# A nanobody interface with an XRE family regulator

The target was an XRE family transcriptional regulator from the Bacteroidota/Chlorobiota group.

Target sequence: MSKSVVKSEIELFAINKAKKLREEANLSQSELAFKLGVSNGFIGQVESIKFPSKYNLDHIDKLALIFNCSPKEFLPELPINKNSEEFLL

Starting nanobody sequence: EVQLVESGGGLVQPGGSLTLSCAASGFTSSKYINAWYRQAPGKKRELVAAINTGGRIHYMDSVKGRFTISRDNAKNSVYLQMNSLRAEDTAVYYCARESLRIGTVDSWGQGTLVTVSS

The two are predicted to dock like this:
């Protein structure tokens, strides 16, 4: 389990944004799964660090519709892979 | 053009049964969340039952075990089977196509009246 980083940092950014929006809207994981048309356990798996489940781009598009925001909200403004602080302007 | 046409409402005695139908046209009902809402006089319109694109179903607590929502994809129709009807089930029932956006409905039917009275 010490090697079980099953989600990338960019994937976690999208997941955490969607989780924040879900909680602000007072939606359970099951209710969001219902609206998204995915299995009942999918949102719980996506939001858990134990599972490799993550949102694909089609999910992101639907999440933007659900939460009435731009799909861009689920991506960072700048690249996450930062050995390159010298390029942060 | 998107249309939802309800039928099957009427007067029924307590404990009775009634089947509501919703014929959809202008869209494929299985590609949307379909729902039944109801509105009693002086009350807010409330969700009764919904069926999502994957066929999973949600019911309001007071109708669980008594009402059944279903969808017939070949007929592009949605149904609400209502059993063990009670006086508090009296309302105008509306078929709806849900929006993905929280708290919105894309389209409503005209409504069909269900009266439960002895």

Every structure and outcome described here came from computation, and nothing about binding was measured.

## The CDR3 and CDR2 contacts

The first mutant, Arg101Thr in the binder's CDR3 (numbered sequentially along each chain), ranked better than the starting design. Arginine had only grazed the target's Lys35, Leu65, Ile66 and Asn68, whereas threonine formed a hydrogen bond to the backbone of Leu65. That residue lies near the end of a helix, where backbone carbonyls are often free to accept a bond, and a short hydroxyl side chain probably suited the site better than a long, flexible one. The mutant became the current lead.

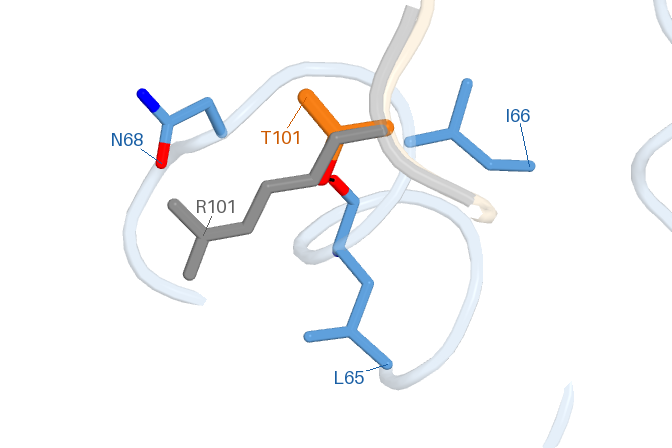
Arg101Thr, with the old side chain in gray, the new one in orange and the target's Leu65, Ile66 and Asn68 in blue. The close-ups each come from a single predicted structure, whose polar contacts are dashed; some don't hold up in repeat predictions, and the text doesn't count them.

Combining Ile51Leu in CDR2 with Ser99Thr and Thr101Ile in CDR3 gave a mutant that ranked far worse and could not be placed reliably on the target. In the lead, Ile51 had brushed the target's Phe34, and the backbone of Ser99 had bonded to the target's Lys35. Isoleucine at 101 lacked the hydroxyl needed for a side-chain bond to Leu65, a plausible cost, although the three effects could not be separated.

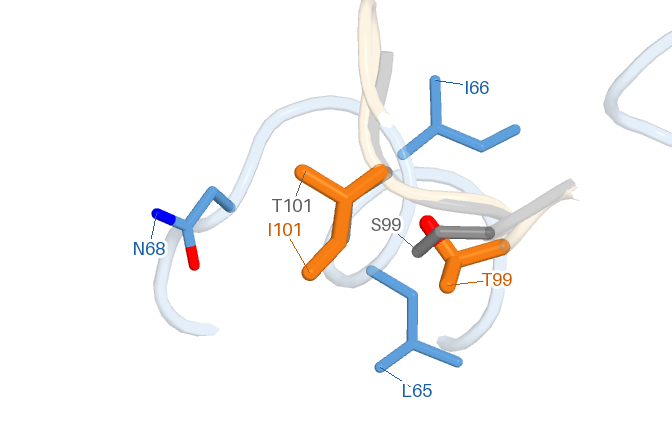
Thr101Ile and Ser99Thr, shown with the target's Leu65, Ile66 and Asn68.

A mutant carrying Asn52Asp and Arg56Ser in CDR2 and Ile102Val in CDR3 also ranked far worse, with no dependable binding geometry. The binder's Asn52 had rested against the target's Phe34 and bonded to its backbone, while Arg56 had met the target's Ser39. Ile102 had lain against the target's Lys35 and Phe67 and shared a backbone hydrogen bond with Ile66. Any of these contacts might have been disturbed.

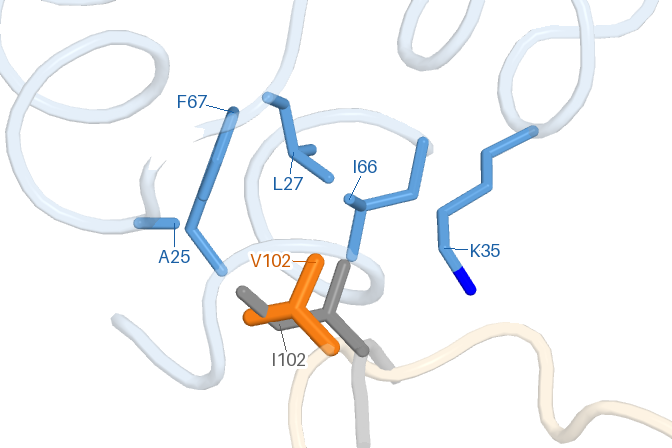
Ile102Val among the target's Ala25, Leu27, Lys35, Ile66 and Phe67.

Gly54Lys, in CDR2, ranked better. Glycine had made no lasting contact, but lysine reached the target's Gly37, and elsewhere the binder's Ile102 gained contact with the target's Leu27. A glycine on the target leaves its backbone exposed, and the long lysine side chain may have helped by covering that surface. The substitution joined Thr101 in the current lead.

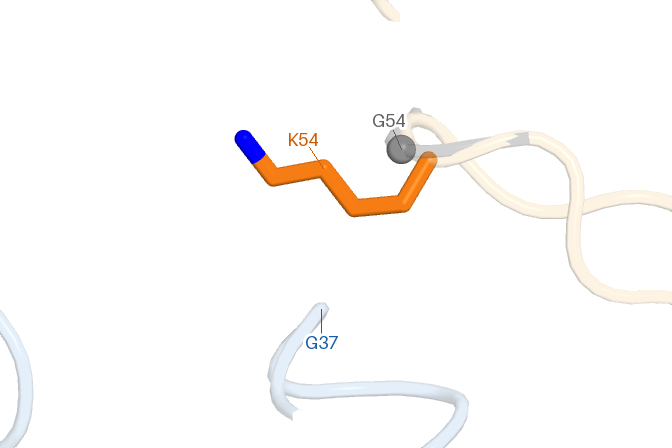
Gly54Lys beside the target's Gly37.

The CDR2 substitution Ile57Leu left the ranking essentially unchanged and was not kept. Both isomers only skimmed the target's Phe34, so moving the branch point probably mattered little. A new hydrogen bond from the binder's Arg56 to the backbone of the target's Val38 brought no evident benefit.

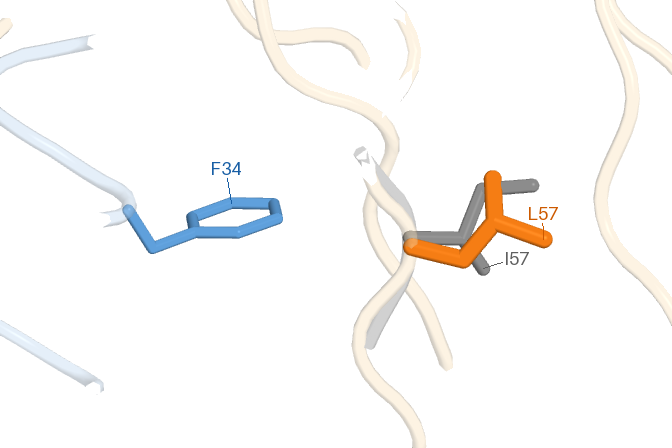
Ile57Leu with the target's Phe34.

## Around the target's Phe34 and Leu65

Together, Ile33Pro in CDR1, His58Asp in CDR2 and Thr101Ser in CDR3 ranked far worse, yielding no trustworthy complex. The binder's Ile33 and His58 had both flanked the target's Phe34, with Ile33 also touching Lys35. Proline could have distorted the backbone, and aspartate would be a poor partner for an aromatic face. Serine retained a hydroxyl at 101, but its own effect was unresolved.

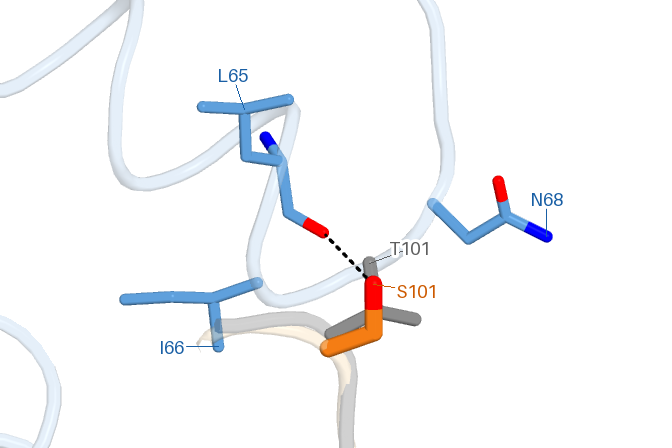
Thr101Ser near the target's Leu65, Ile66 and Asn68.

The CDR2 pair Ala50Val and Asn52Arg ranked far worse than the current lead. Both original residues had sat against the target's Phe34, with Asn52 also bonded to its backbone. Because both replacements were larger, crowding around the ring was a reasonable inference, but the mutant's position on the target was too uncertain to show it.

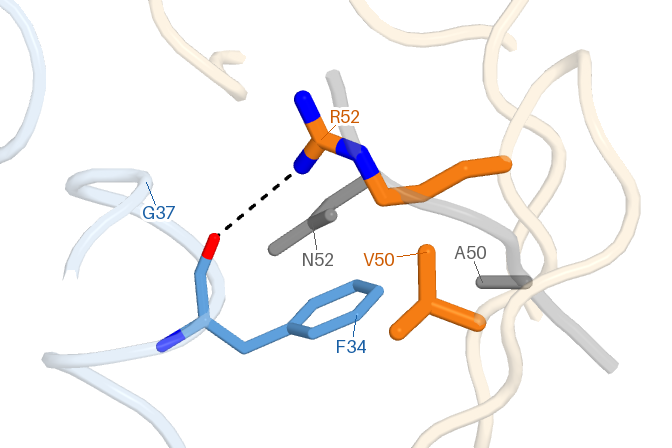
Asn52Arg and Ala50Val with the target's Phe34 and Gly37.

Ala50Met on its own likewise ranked far worse. The alanine methyl group had touched the target's Phe34, and with methionine in its place no credible bound arrangement emerged. Methionine often pairs well with aromatic rings, so the problem was more likely a lack of room than unsuitable chemistry.

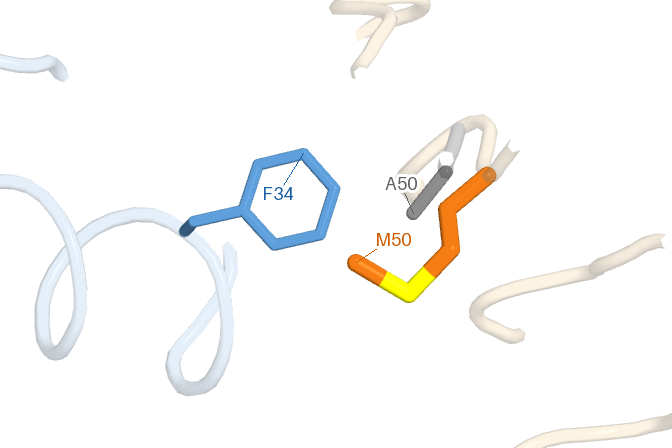
Ala50Met next to the target's Phe34.

In CDR3, Leu100Arg ranked worse. Leucine had nestled against the target's Lys62, Leu65 and Ile66 while its backbone bonded to the target's Lys35. Arginine kept only glancing contacts with Lys35, Leu65 and Ile66, and the hydrogen bond disappeared. This largely aliphatic face of the helix appeared to prefer a compact hydrocarbon to a charged group that is costly to remove from water.

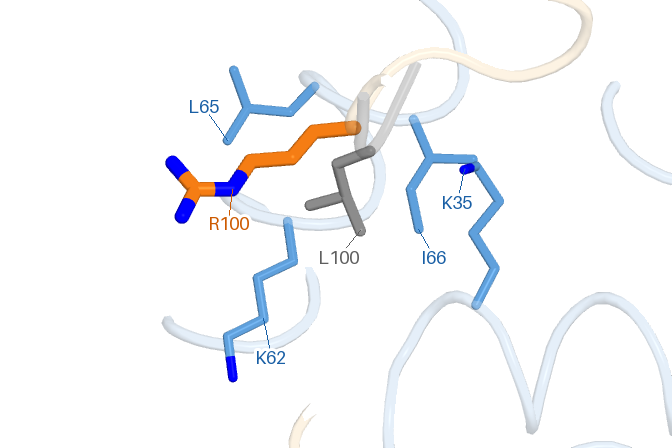
Leu100Arg with the target's Lys35, Lys62, Leu65 and Ile66.

The Ala50Ile mutant ranked far worse. A bulky, branched side chain replaced the methyl group that had met the target's Phe34, and the complex could no longer be modelled with confidence. Since flexible methionine and stiffer isoleucine had each done this alone, size seemed to be the common cause.

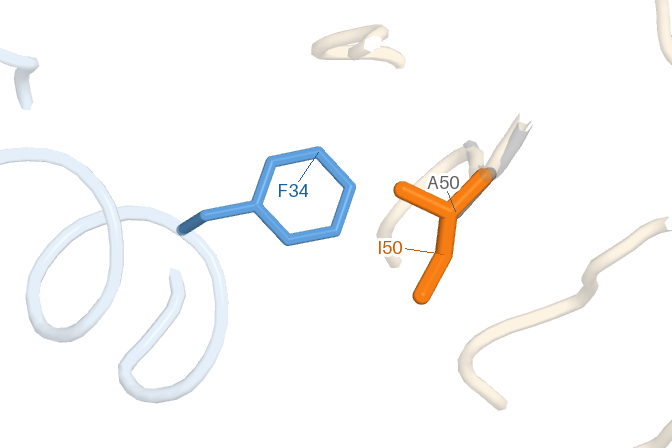
Ala50Ile, overlaid on the earlier design's pose, with the target's Phe34.

Pairing Ala50Gly with Thr101Ser also ranked far worse and left the binding mode undefined. Each substitution removed a methyl group, one from the contact with the target's Phe34 and the other from the residue bonded to the target's Leu65. Glycine may have left a gap or loosened the backbone, but neither change was tested alone, and Thr101Ser could have been responsible.

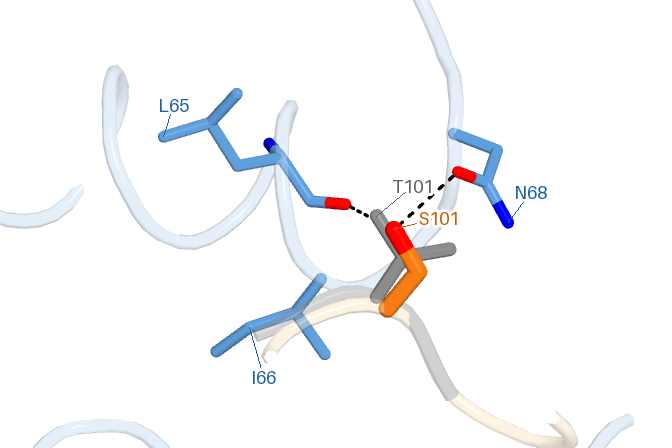
Thr101Ser alongside the target's Leu65, Ile66 and Asn68.

## Hydrogen bonds to the target's backbone

With Asn52Asp and Thr101Arg, the design ranked far worse and had no reliable placement. The substitutions replaced the side chains that had bonded to the target's backbone at Phe34 and Leu65, respectively. Both sides of the interface were thus altered at once, and this mutant did not show which mattered more.

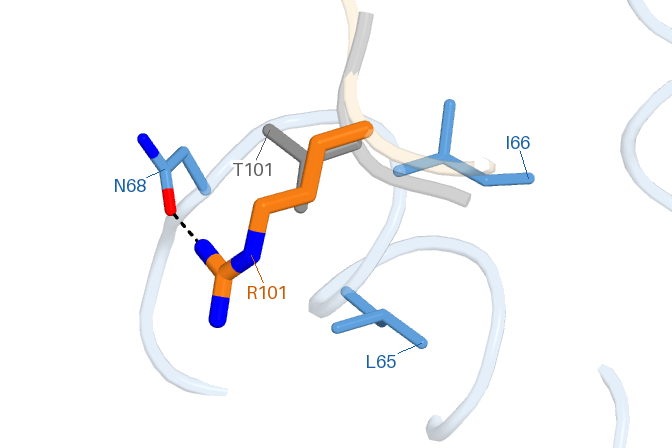
Thr101Arg with the target's Leu65, Ile66 and Asn68.

Ser29Val in CDR1, accompanied by Thr101Arg, ranked worse. Neither serine nor valine at 29 engaged the target consistently. Arginine at 101 leaned on the target's Asn68 but lacked threonine's hydrogen bond to Leu65. The loss of that bond was the likelier explanation, in keeping with the earlier gain from Arg101Thr alone.

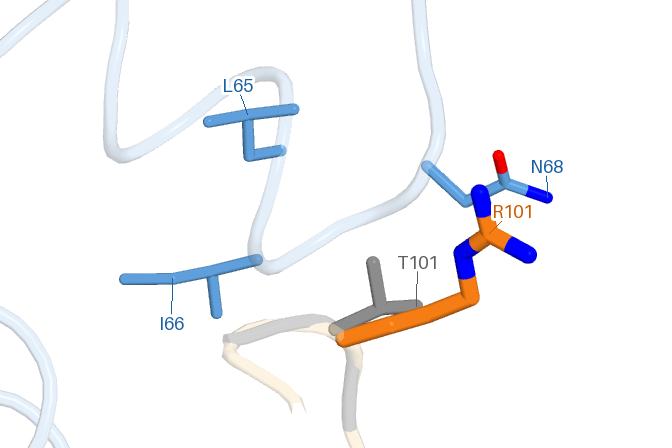
Thr101Arg in the vicinity of the target's Leu65, Ile66 and Asn68.

The double mutant Asn52Ser and Ser99Thr ranked worse as well. Serine still touched the target's Phe34 but no longer bonded to its backbone, and Thr99 had only faint contact with the target's Lys35 in place of a hydrogen bond. The binder's Lys54 and Leu100 also lost contact with the target's Gly37 and Ile66, respectively. New contacts from Arg56 to the target's Gly37 and Val38, and from His58 to its Glu31, apparently did not compensate.

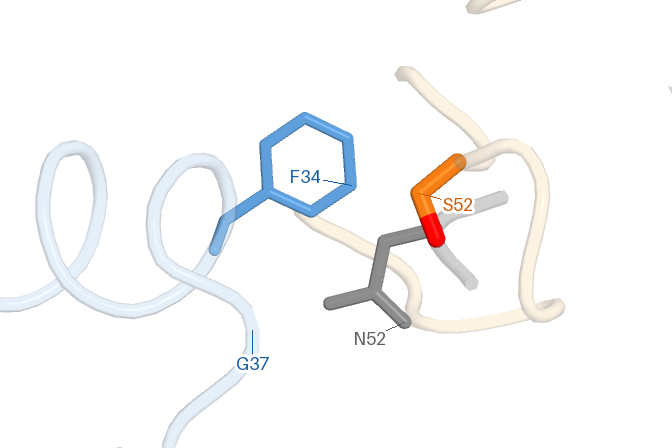
Asn52Ser beside the target's Phe34 and Gly37.

Tested alone, Asn52Asp ranked far worse, and no convincing complex was predicted. Aspartate has nearly the shape of asparagine, but it carries a negative charge and lacks the amide hydrogen-bond donor. Placing it against the ring and backbone carbonyl of the target's Phe34 was probably unfavorable. This substitution could by itself account for the two earlier mutants that contained it.

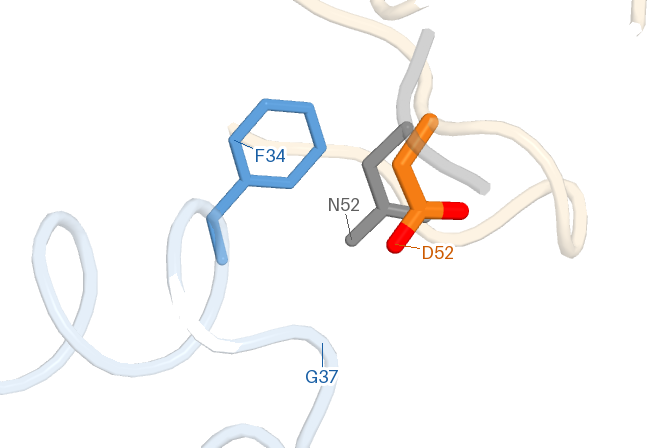
Asn52Asp with the target's Phe34 and Gly37.

A mutant with Asn52Tyr and Ser99Glu ranked far worse. The original residues had bonded to the target's Phe34 and Lys35, respectively, and the new contacts could not be established. Tyrosine may have been too large for the space beside Phe34. Glutamate might seem a natural partner for Lys35, but position 99 had bonded through its backbone, so a side-chain charge offered no assured benefit.

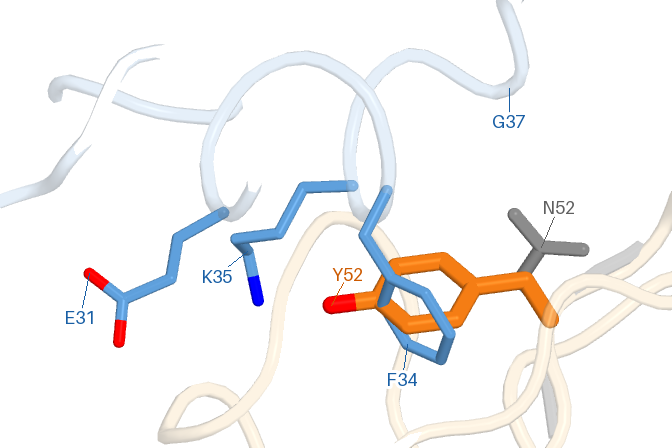
Asn52Tyr, superimposed on the earlier design's pose, with the target's Glu31, Phe34, Lys35 and Gly37.

## The rim of the Phe34 site and CDR3

Arg56Ser in CDR2 together with Glu98Asp in CDR3 ranked better, and both passed into the current lead. Arginine had lain against the target's Phe34 and Ser39, whereas serine scarcely reached Phe34. Neither acidic residue at 98 held a steady contact with the target. The contacts therefore did not explain the gain, though they showed that the arginine was dispensable here.

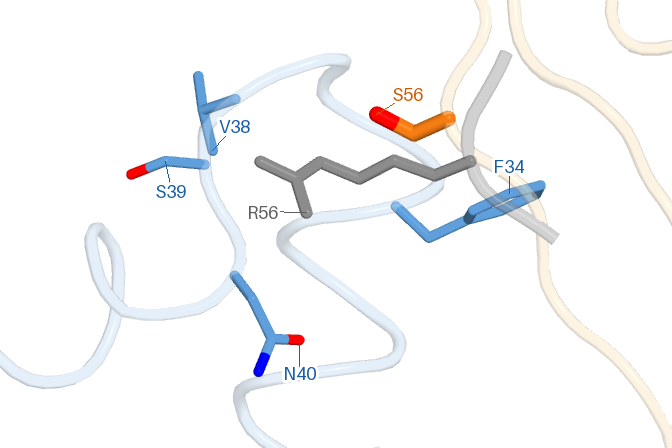
Arg56Ser with the target's Phe34, Val38, Ser39 and Asn40.

The CDR1 substitution Ile33Leu ranked worse. Leucine met the target's Phe34 as isoleucine had, but the binder's Leu100 lost touch with the target's Ile66, and Lys54 exchanged its packing against the target's Gly37 for a hydrogen bond to that residue's backbone. The different branching may have shifted how the nanobody sat.

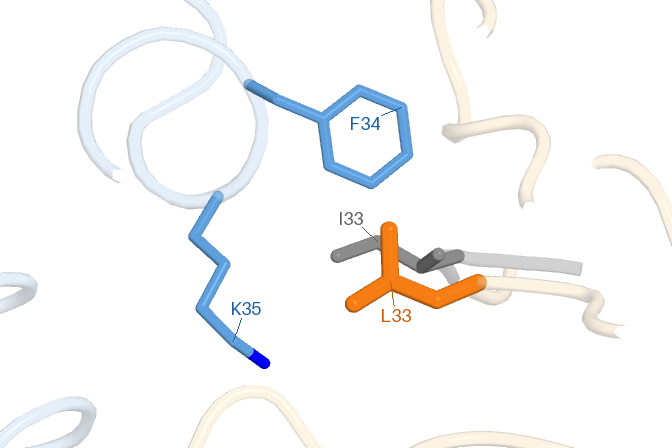
Ile33Leu next to the target's Phe34 and Lys35.

Combining His58Phe in CDR2 with Ser99Thr and Ile102Val in CDR3 gave a mutant that ranked better, and all three were kept. Histidine had contacted only the target's Phe34, while phenylalanine extended along the helix to Ser30 and Glu31 as well. Thr99 preserved the backbone bond to the target's Lys35. Val102, like isoleucine, fitted against the target's Leu27, Ile66 and Phe67 and kept the backbone bond with Ile66.

Elsewhere, the binder's framework Leu47 reached the target's Glu31, and Leu100 gained packing against Lys35 while losing it against Ile66. The binder's Asn52 lost its hydrogen bond, and Lys54 its contact with Gly37. The broader aromatic contact at 58 was a plausible source of the gain, but no mutant isolated it.

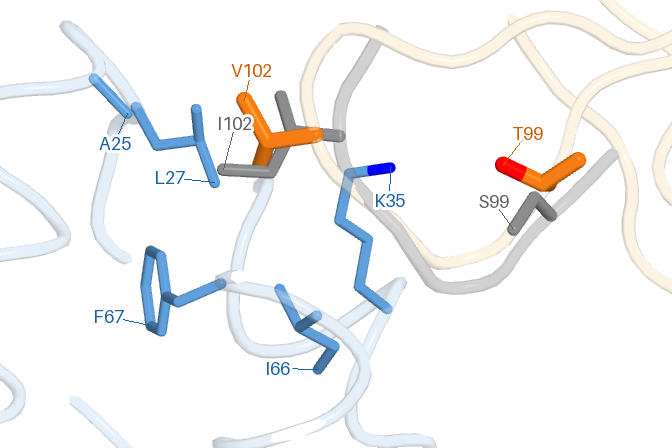
Ile102Val and Ser99Thr with the target's Ala25, Leu27, Lys35, Ile66 and Phe67.

## The interface as a whole

That mutant was the best design overall, carrying Gly54Lys, Arg56Ser, His58Phe, Glu98Asp, Ser99Thr, Arg101Thr and Ile102Val. It ranked far better than the starting nanobody, and its interface was predicted with moderate confidence.

Final sequence: EVQLVESGGGLVQPGGSLTLSCAASGFTSSKYINAWYRQAPGKKRELVAAINTKGSIFYMDSVKGRFTISRDNAKNSVYLQMNSLRAEDTAVYYCARDTLTVGTVDSWGQGTLVTVSS

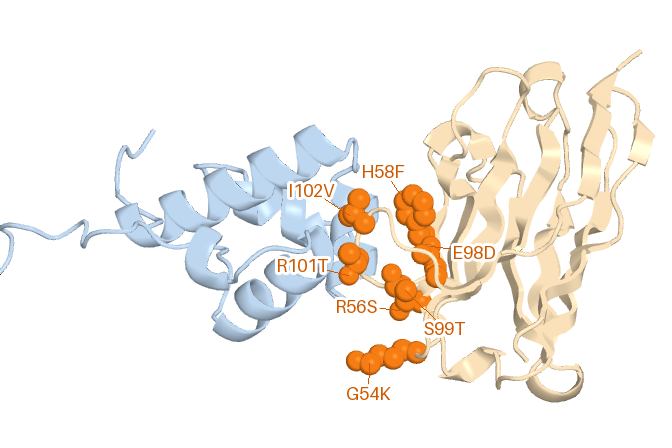
The final complex, with the target in pale blue, the binder in pale orange and side chains that differ from the start as orange spheres.

The predictions favored a binder that surrounded the target's Phe34 with positions 33, 50, 52 and 58. Isoleucine was preferred to leucine at 33, a small alanine at 50 and a neutral asparagine at 52, even though its hydrogen bond was absent from the best design. Phenylalanine at 58 and serine at 56 were supported only in combination with other changes, whereas lysine at 54 helped on its own.

In CDR3, the predictions favored backbone hydrogen bonds from positions 99 and 100 to the target's Lys35, together with a close fit to the helix end at Leu65 through Phe67. That fit used a hydrophobic leucine at 100, a threonine at 101 bonded to the target's backbone, and a branched aliphatic residue, isoleucine or valine, at 102. The clearest things to avoid were added bulk at 50, negatively charged aspartate at 52, and arginine at 100 or 101.